The starting design was a nanobody (VHH) modelled against the RelE/StbE replicon stabilization toxin from Methanosarcinaceae, with all three of its CDR loops resting on a strand of the toxin and the neighbouring helices. All structures and effects on binding described here came from computational prediction, and none was measured.

Target sequence: MKRVSVRLTPEADEVYEYLISKASYSKQEETILNAFHQKVELIKNDVHYGNPIAKRLIPSEYKSKYGVKNLFRVELPSFWRMLYTLTNGNPDVETLVIVLDITDHKKYDKIFGYKK

Starting nanobody sequence: EVQLVESGGGLVQPGGSLRLSCAASGFSIRWEWMSWVRQAPGKGLEWIGRIDDDDITDYNPSLKSLVTISRDNSKNTLYLQMNSLRAEDTATYYCAREPSYVIPFISNPLQYIRYWGQGTTVTVSS

Backbone model:
């Protein structure tokens, strides 16, 4: 069975670091951070845990910048969402989960081109 | 505040063993990739190895037979066990938190480490 590794894009990592920095001062960010970690564990146990997004709806920025060919969404508390894609890491031994964004409702709508 | 504090350094005889500790605060090491790095006097930084969030270790090949990295998530503490110490192992030893983001083709993880401890000094001398 392949090992599952989770890594973040630089953009998602910025948000992850923000959540870490706020978790001791803010219950909301602490709750979001804890939920993110819990969801990562679920994804490591079943990489198809998230809700698949149809290929035609994948944002062009993801395709052009990261070569994204599949996309999944996971709900987080306070209307936050996590977006990830699956790819191969080390061939034959590793599935790589790349977290593309960890985002609130407003930024999520901008990513997908929805109106304000 | 993210902090890493190393301890357990000191003077040790050649052939001896030593276990270094790194106490983390402001984040949980459970979810992170953690590493040890050393710097011998007058030399550059040398990456020793890493333990990932699944407890999988990866070591600098030149040091692999001499070191073991472990962690205790309940104490939020990283460990470096060193055996068969030699004079050339005299150095300041640093605990580090590796970045979580994807870095295309990493040949030297030292360039991307953003959080470091203050270091603990190990002197191997007869």
């Amino acid at each position: 069975m392949k090992r599952v590794s989770v890594r973040l894009t630089p953009e998602a990592d910025e948000v992850y670091e923000y959540l870490i920095s706020k978790a001791s001062y803010s219950k909301q960010e602490e709750t979001i951070l804890n939920a993110f970690h819990q969801k990562v564990e679920l994804i490591k146990n079943d990489v198809h845990y998230g809700n698949p997004i149809a290929k035609r709806l994948i944002p062009s920025e993801y395709k052009s910048k990261y070569g994204v060919k599949n996309l999944f969404r996971v709900e987080l508390p306070s209307f936050w969402r996590m977006l990830y894609t699956l790819t191969n890491g080390n061939p034959d031994v590793e599935t790589l989960v790349i977290v593309l964004d960890i985002t609130d409702h407003k930024k999520y709508d901008k990513i997908f081109g929805y109106k304000k | 505040e993210v902090q890493l504090v190393e301890s357990g350094g000191g003077l040790v005889q050649p052939g001896g063993s030593l276990r270094l500790s790194c106490a983390a605060s402001g984040f949980s090491i459970r979810w992170e990739w953690m590493s040890w790095v050393r710097q011998a006097p007058g030399k550059g930084l040398e990456w020793i190895g890493r333990i990932d969030d699944d407890d999988i270790t990866d070591y600098n090949p030149s040091l692999k037979s001499l070191v073991t990295i472990s962690r205790d998530n309940s104490k939020n503490t990283l460990y470096l066990q060193m055996n068969s110490l030699r004079a050339e192992d005299t150095a300041t030893y640093y605990c580090a938190r590796e970045p979580s983001y994807v870095i295309p083709f990493i040949s030297n993880p030292l360039q991307y480490i953003r959080y470091w401890g203050q270091g603990t000094t190990v002197t191997v001398s007869s």

Residues were numbered sequentially along each chain, not by an antibody scheme. In CDR1, Arg30 paired with target Glu41, Trp31 lay against His37 and Glu41, Glu32 met Tyr16, and Trp33 rested on Arg7. In CDR2, Asp52 formed a salt bridge with target Arg3, as did Asp53 and Asp54 with Lys44. CDR3 residues Pro99 to Val102 ran alongside the target strand at Arg7 and Leu8, while Arg97 and Tyr115 reached target Glu17 and Arg114 reached target Asp13. This design served as the first lead.

The W33Q mutation in CDR1 left predicted binding essentially unchanged. The tryptophan ring had rested against target Arg7, whereas glutamine only grazed it, suggesting that this packing contributed little. The mutation was not carried forward.

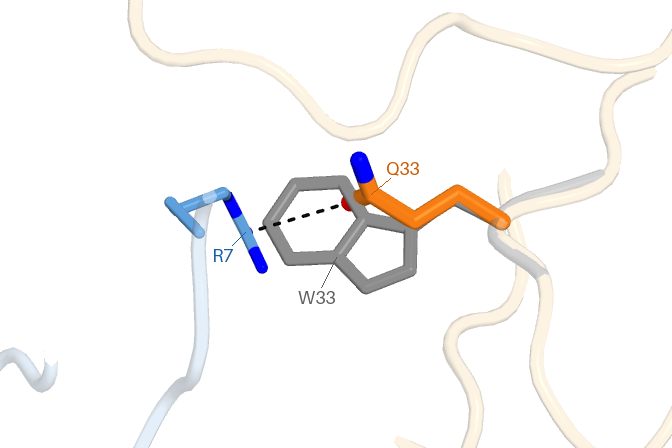
W33Q beside target Arg7, with the old side chain in gray, the new one in orange and target residues in blue. Throughout, dashed lines are the polar contacts of just the one model drawn; some don't hold up in repeat predictions, and the text doesn't count them.

Y101N, in CDR3, was predicted to destabilize the complex. Tyr101 had lain against the helical target residues Pro10 and Asp13, and the mutant could not be placed reliably. Aromatic rings pack well against proline, and a small amide probably offered too little surface to substitute.

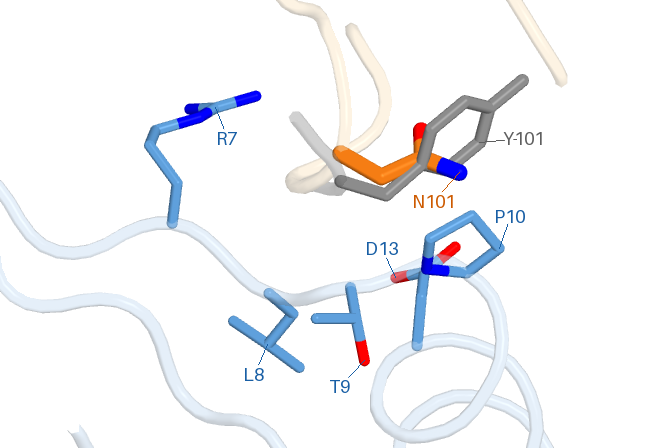
Y101N with target Arg7, Leu8, Thr9, Pro10 and Asp13.

With W33D, predicted binding was reduced. Aspartate replaced the ring packing with a salt bridge to target Arg7, and binder Ile56 and Tyr101 gained contacts with target Arg3 and Leu8, respectively. However, binder Asp53 now lay near the like-charged target Glu41. That repulsion may have outweighed the gains, since losing the ring had been tolerated in W33Q.

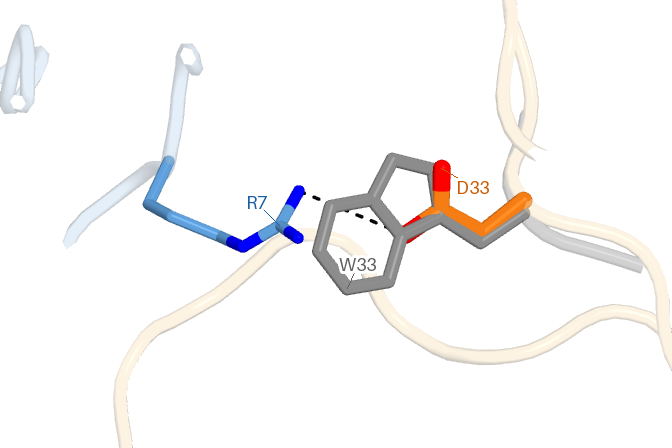
W33D next to target Arg7.

The CDR3 mutation S100D was predicted to be strongly deleterious. Ser100 had made backbone hydrogen bonds with target Arg7 and Leu8 while fitting against Tyr16. No dependable binding arrangement emerged for the mutant, possibly because a carboxylate was costly to bury beside the paired backbones.

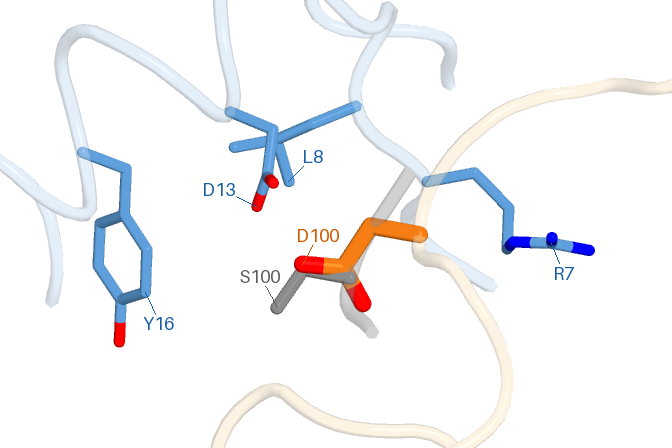
S100D among target Arg7, Leu8, Asp13 and Tyr16.

W31M, in CDR1, greatly reduced predicted binding. Trp31 had hydrogen-bonded to target His37 and covered both His37 and Glu41 on a helix; with methionine, the position of the nanobody became uncertain. A flexible hydrophobic chain apparently could not stand in for the broad, rigid indole.

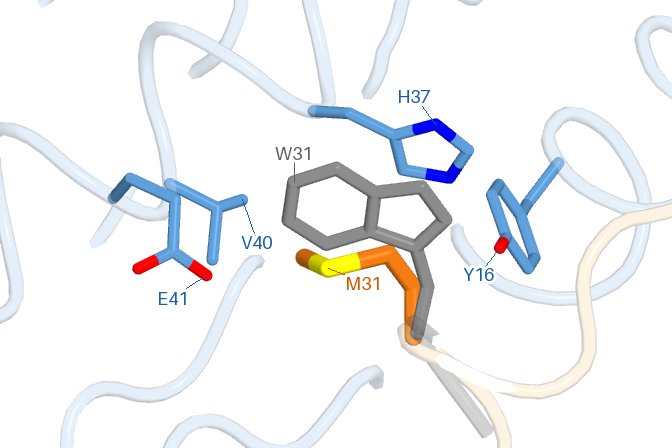
W31M with target Tyr16, His37, Val40 and Glu41.

In CDR2, D53Q was predicted to be deleterious. The salt bridge from Asp53 to target Lys44 gave way to glancing contacts with Val6 and Lys44. Glutamine is polar but uncharged, so the result suggested that the negative charge mattered here.

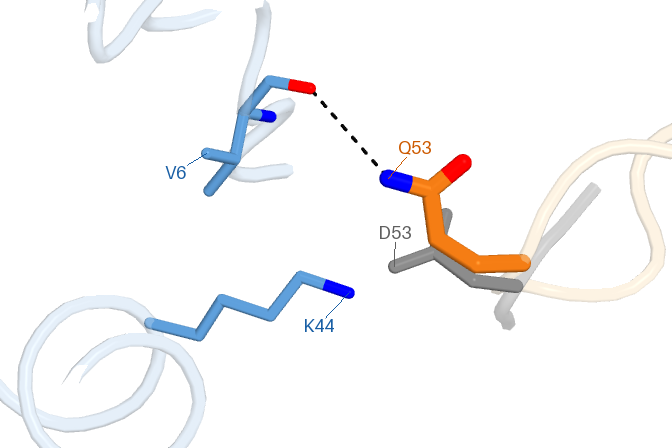
D53Q near target Val6 and Lys44.

Y115N, at the end of CDR3, was predicted to be neutral. The hydrogen bond from Tyr115 to target Glu17 was lost, and asparagine made no lasting contact. Binder Tyr101 gained a hydrogen bond to target Asp13 and binder Arg114 settled against Glu17, which may have compensated. The current lead kept its tyrosine.

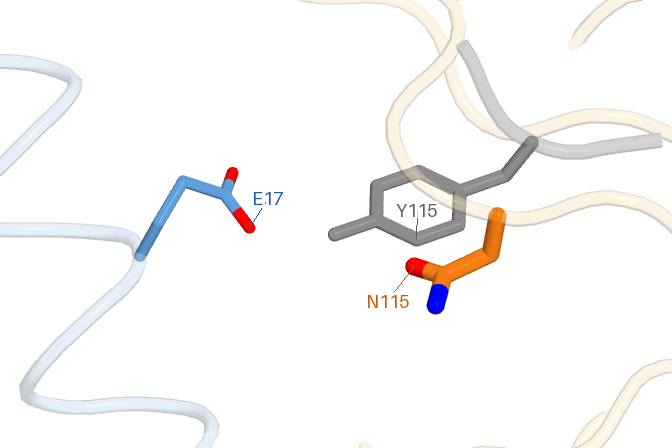
Y115N and target Glu17.

Predicted binding was sharply reduced by W31Q. Where tryptophan had lain across target His37 and Glu41, the mutant gave no well-defined interface. Glutamine can donate a hydrogen bond, as indole does, but that ability seemed insufficient without the aromatic surface.

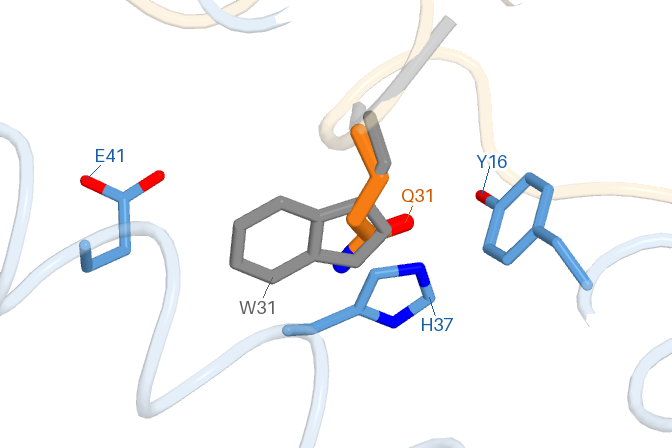
W31Q with target Tyr16, His37 and Glu41.

S100V was predicted to destabilize the complex. Valine kept the main-chain pairing with target Leu8 and leaned on Arg7, but lost the backbone hydrogen bond to Arg7 and the contact with Tyr16. Binder Tyr101 took up a backbone bond to Arg7 instead. The branched side chain probably shifted the loop, although it cost less than aspartate had.

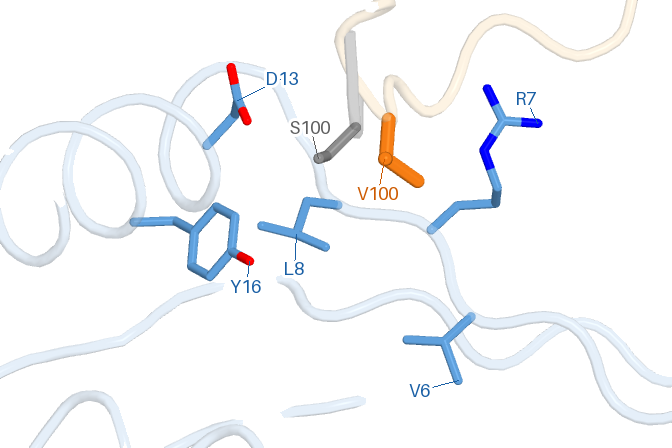
S100V among target Val6, Arg7, Leu8, Asp13 and Tyr16.

With E32F, in CDR1, predicted binding was greatly improved. Glu32 had touched and hydrogen-bonded to target Tyr16; phenylalanine gave up that bond and lay against both Tyr16 and Ile20. Binder Ile56 also gained a contact with target Arg3. The ring probably suited this hydrophobic helix face better than a carboxylate, particularly with the acidic target Glu17 nearby. This mutant became the current lead.

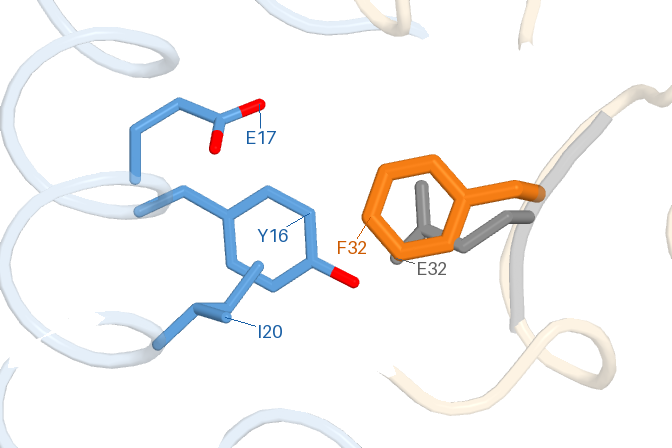
E32F beside target Tyr16, Glu17 and Ile20.

P99N, made in CDR3 of the E32F lead, was predicted to destabilize the complex severely. The backbone of Pro99 had hydrogen-bonded to target Arg7, and the mutant had no trustworthy placement. Because asparagine has the same backbone carbonyl, the loss may have reflected the role of proline in holding the loop in shape.

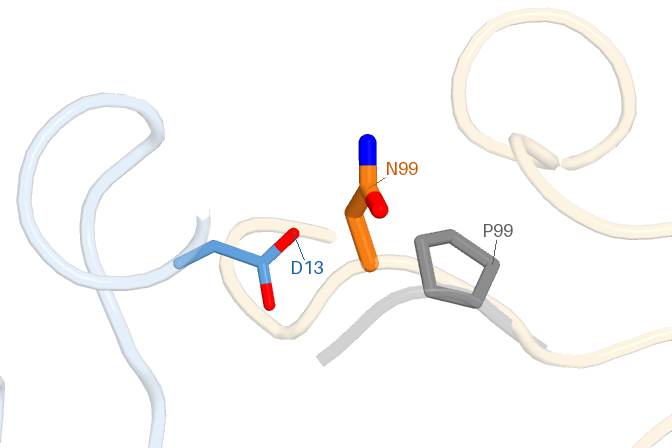
P99N with target Asp13.

The Y101W mutant showed reduced predicted binding. Tryptophan lay against target Pro10 and Asp13 as tyrosine had, and binder Ser100 regained a backbone hydrogen bond to target Arg7 that was absent from the current lead. These contacts did not explain the decline.

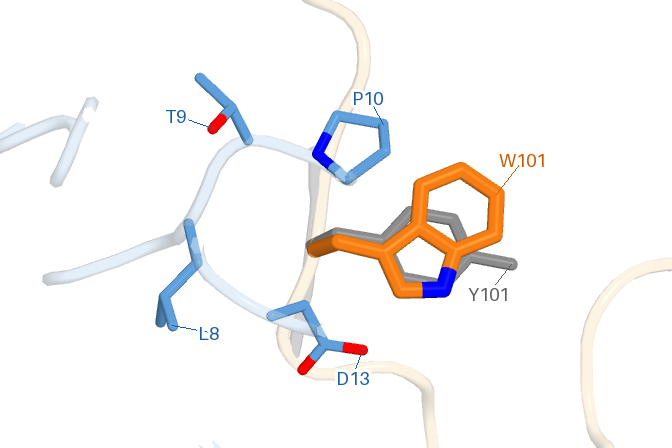
Y101W with target Leu8, Thr9, Pro10 and Asp13.

S100E was predicted to be highly deleterious. In the current lead, Ser100 was paired with target Leu8 through the main chain, whereas the contacts of glutamate could not be established. As with aspartate, a larger, charged side chain seemed poorly suited to a site near target Asp13 and Glu17.

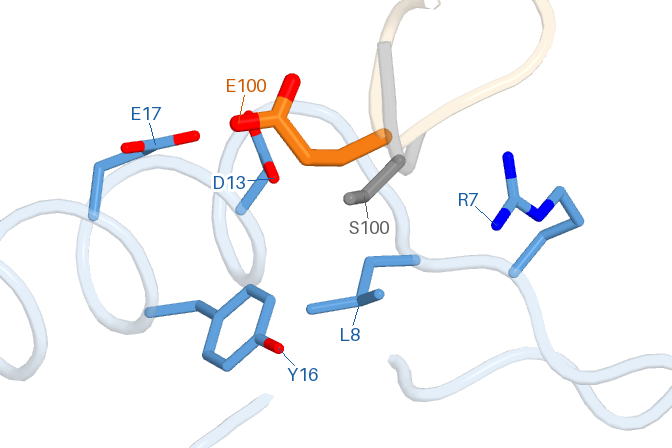
S100E laid onto the earlier design's pose, with target Arg7, Leu8, Asp13, Tyr16 and Glu17.

At the same position, S100Y greatly reduced predicted binding. The mutant lacked a reliable docking arrangement, so the fate of the backbone bond to target Leu8 was unclear. Since tyrosine is uncharged, limited room offered a better common explanation than charge for the four substitutions, all of which were larger than serine.

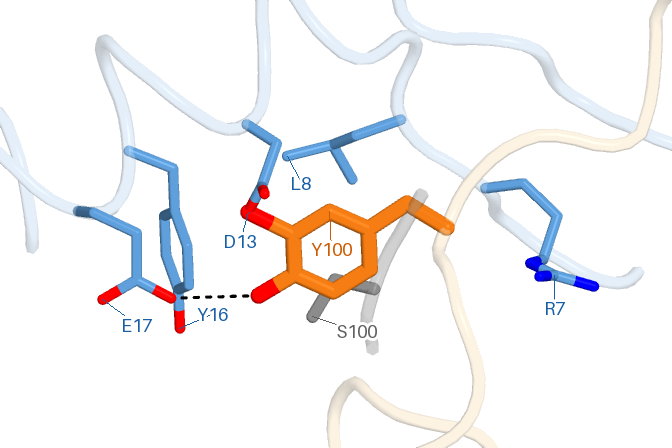
S100Y among target Arg7, Leu8, Asp13, Tyr16 and Glu17.

R30H, in CDR1, had no appreciable effect on predicted binding. Although Arg30 had formed a salt bridge with target Glu41 in the starting design, it only brushed that residue in the current lead, and histidine did likewise. There was apparently little to lose, and the mutation was not retained.

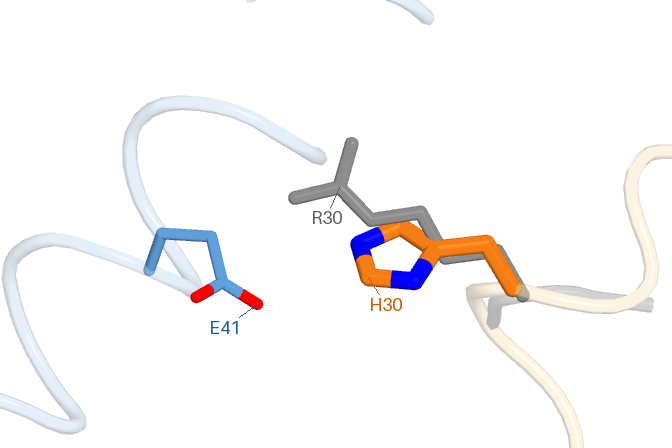
R30H near target Glu41.

W31Q, now made alongside the retained E32F, was predicted to be strongly deleterious. Trp31 had still provided packing against target His37 and Glu41 and a hydrogen bond to His37, and its replacement again left the interface unresolved. The neighbouring Phe32 evidently did not make the tryptophan dispensable.

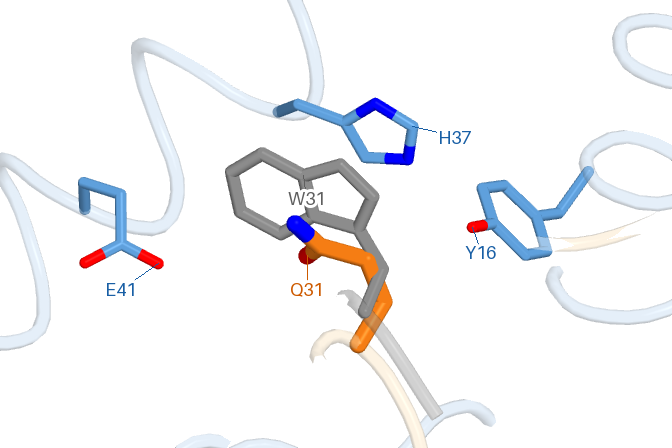
W31Q in the E32F background, with target Tyr16, His37 and Glu41.

The charge reversal R30E was predicted to stabilize the complex. Arginine had made only marginal contact with target Glu41, and glutamate made no persistent contact at all, so direct interactions did not account for the gain. Longer-range electrostatics or an effect on CDR1 conformation may have contributed. The mutation was kept, making R30E+E32F the current lead.

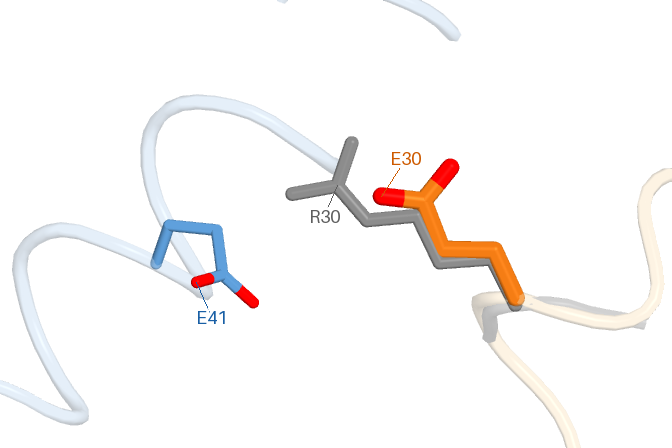
R30E near target Glu41.

F105G, in CDR3, reduced predicted binding substantially. In the current lead Phe105 rested against Asn90 in a target loop, and glycine had no sustained contact with the target. Both the missing ring and the added backbone flexibility could have been responsible.

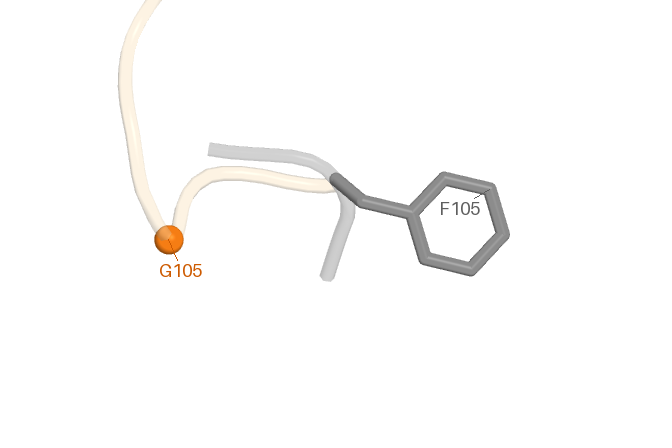
F105G with the old binder laid onto the new pose and no target residue close enough to be drawn.

The best design overall was R30E+E32F, which had a confidently modelled interface and greatly improved predicted binding relative to the start.

Final nanobody sequence: EVQLVESGGGLVQPGGSLRLSCAASGFSIEWFWMSWVRQAPGKGLEWIGRIDDDDITDYNPSLKSLVTISRDNSKNTLYLQMNSLRAEDTATYYCAREPSYVIPFISNPLQYIRYWGQGTTVTVSS

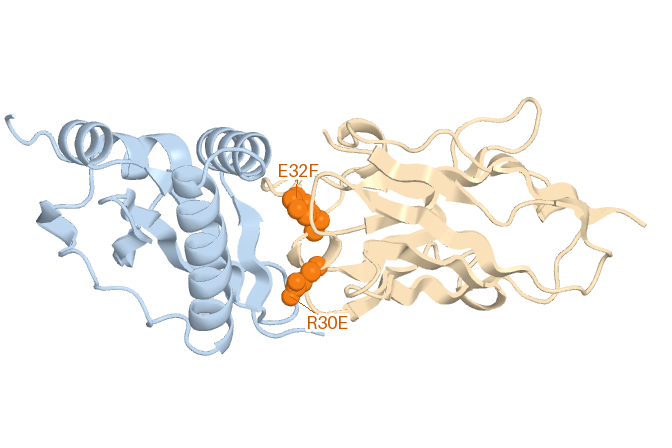
The whole final complex, with the target in pale blue, the binder in pale orange and side chains that differ from the start as orange spheres.

Taken together, the predictions favored aromatic CDR1 side chains against the target helices: tryptophan at binder position 31, over His37 and Glu41, and phenylalanine at 32, over Tyr16 and Ile20. In CDR3 they favored backbone hydrogen bonding from Pro99, Ser100 and Val102 to the target strand at Arg7 and Leu8, supported by Tyr101 against target Pro10 and Asp13 and by Phe105 against target Asn90. Complementary charges completed the final interface, with binder Asp52 to Asp54 facing target Lys2 and Lys44, and binder Arg97 paired with target Glu17, although only Asp53 among these was tested.

Binder positions 33 and 115 tolerated glutamine and asparagine, respectively, and position 30 did best with glutamate despite lacking a steady contact. The predictions disfavored replacing Trp31 with a flexible side chain, enlarging Ser100, exchanging Pro99 or Tyr101, stripping the ring from Phe105, neutralizing Asp53, and placing aspartate at position 33, even though it formed a salt bridge there.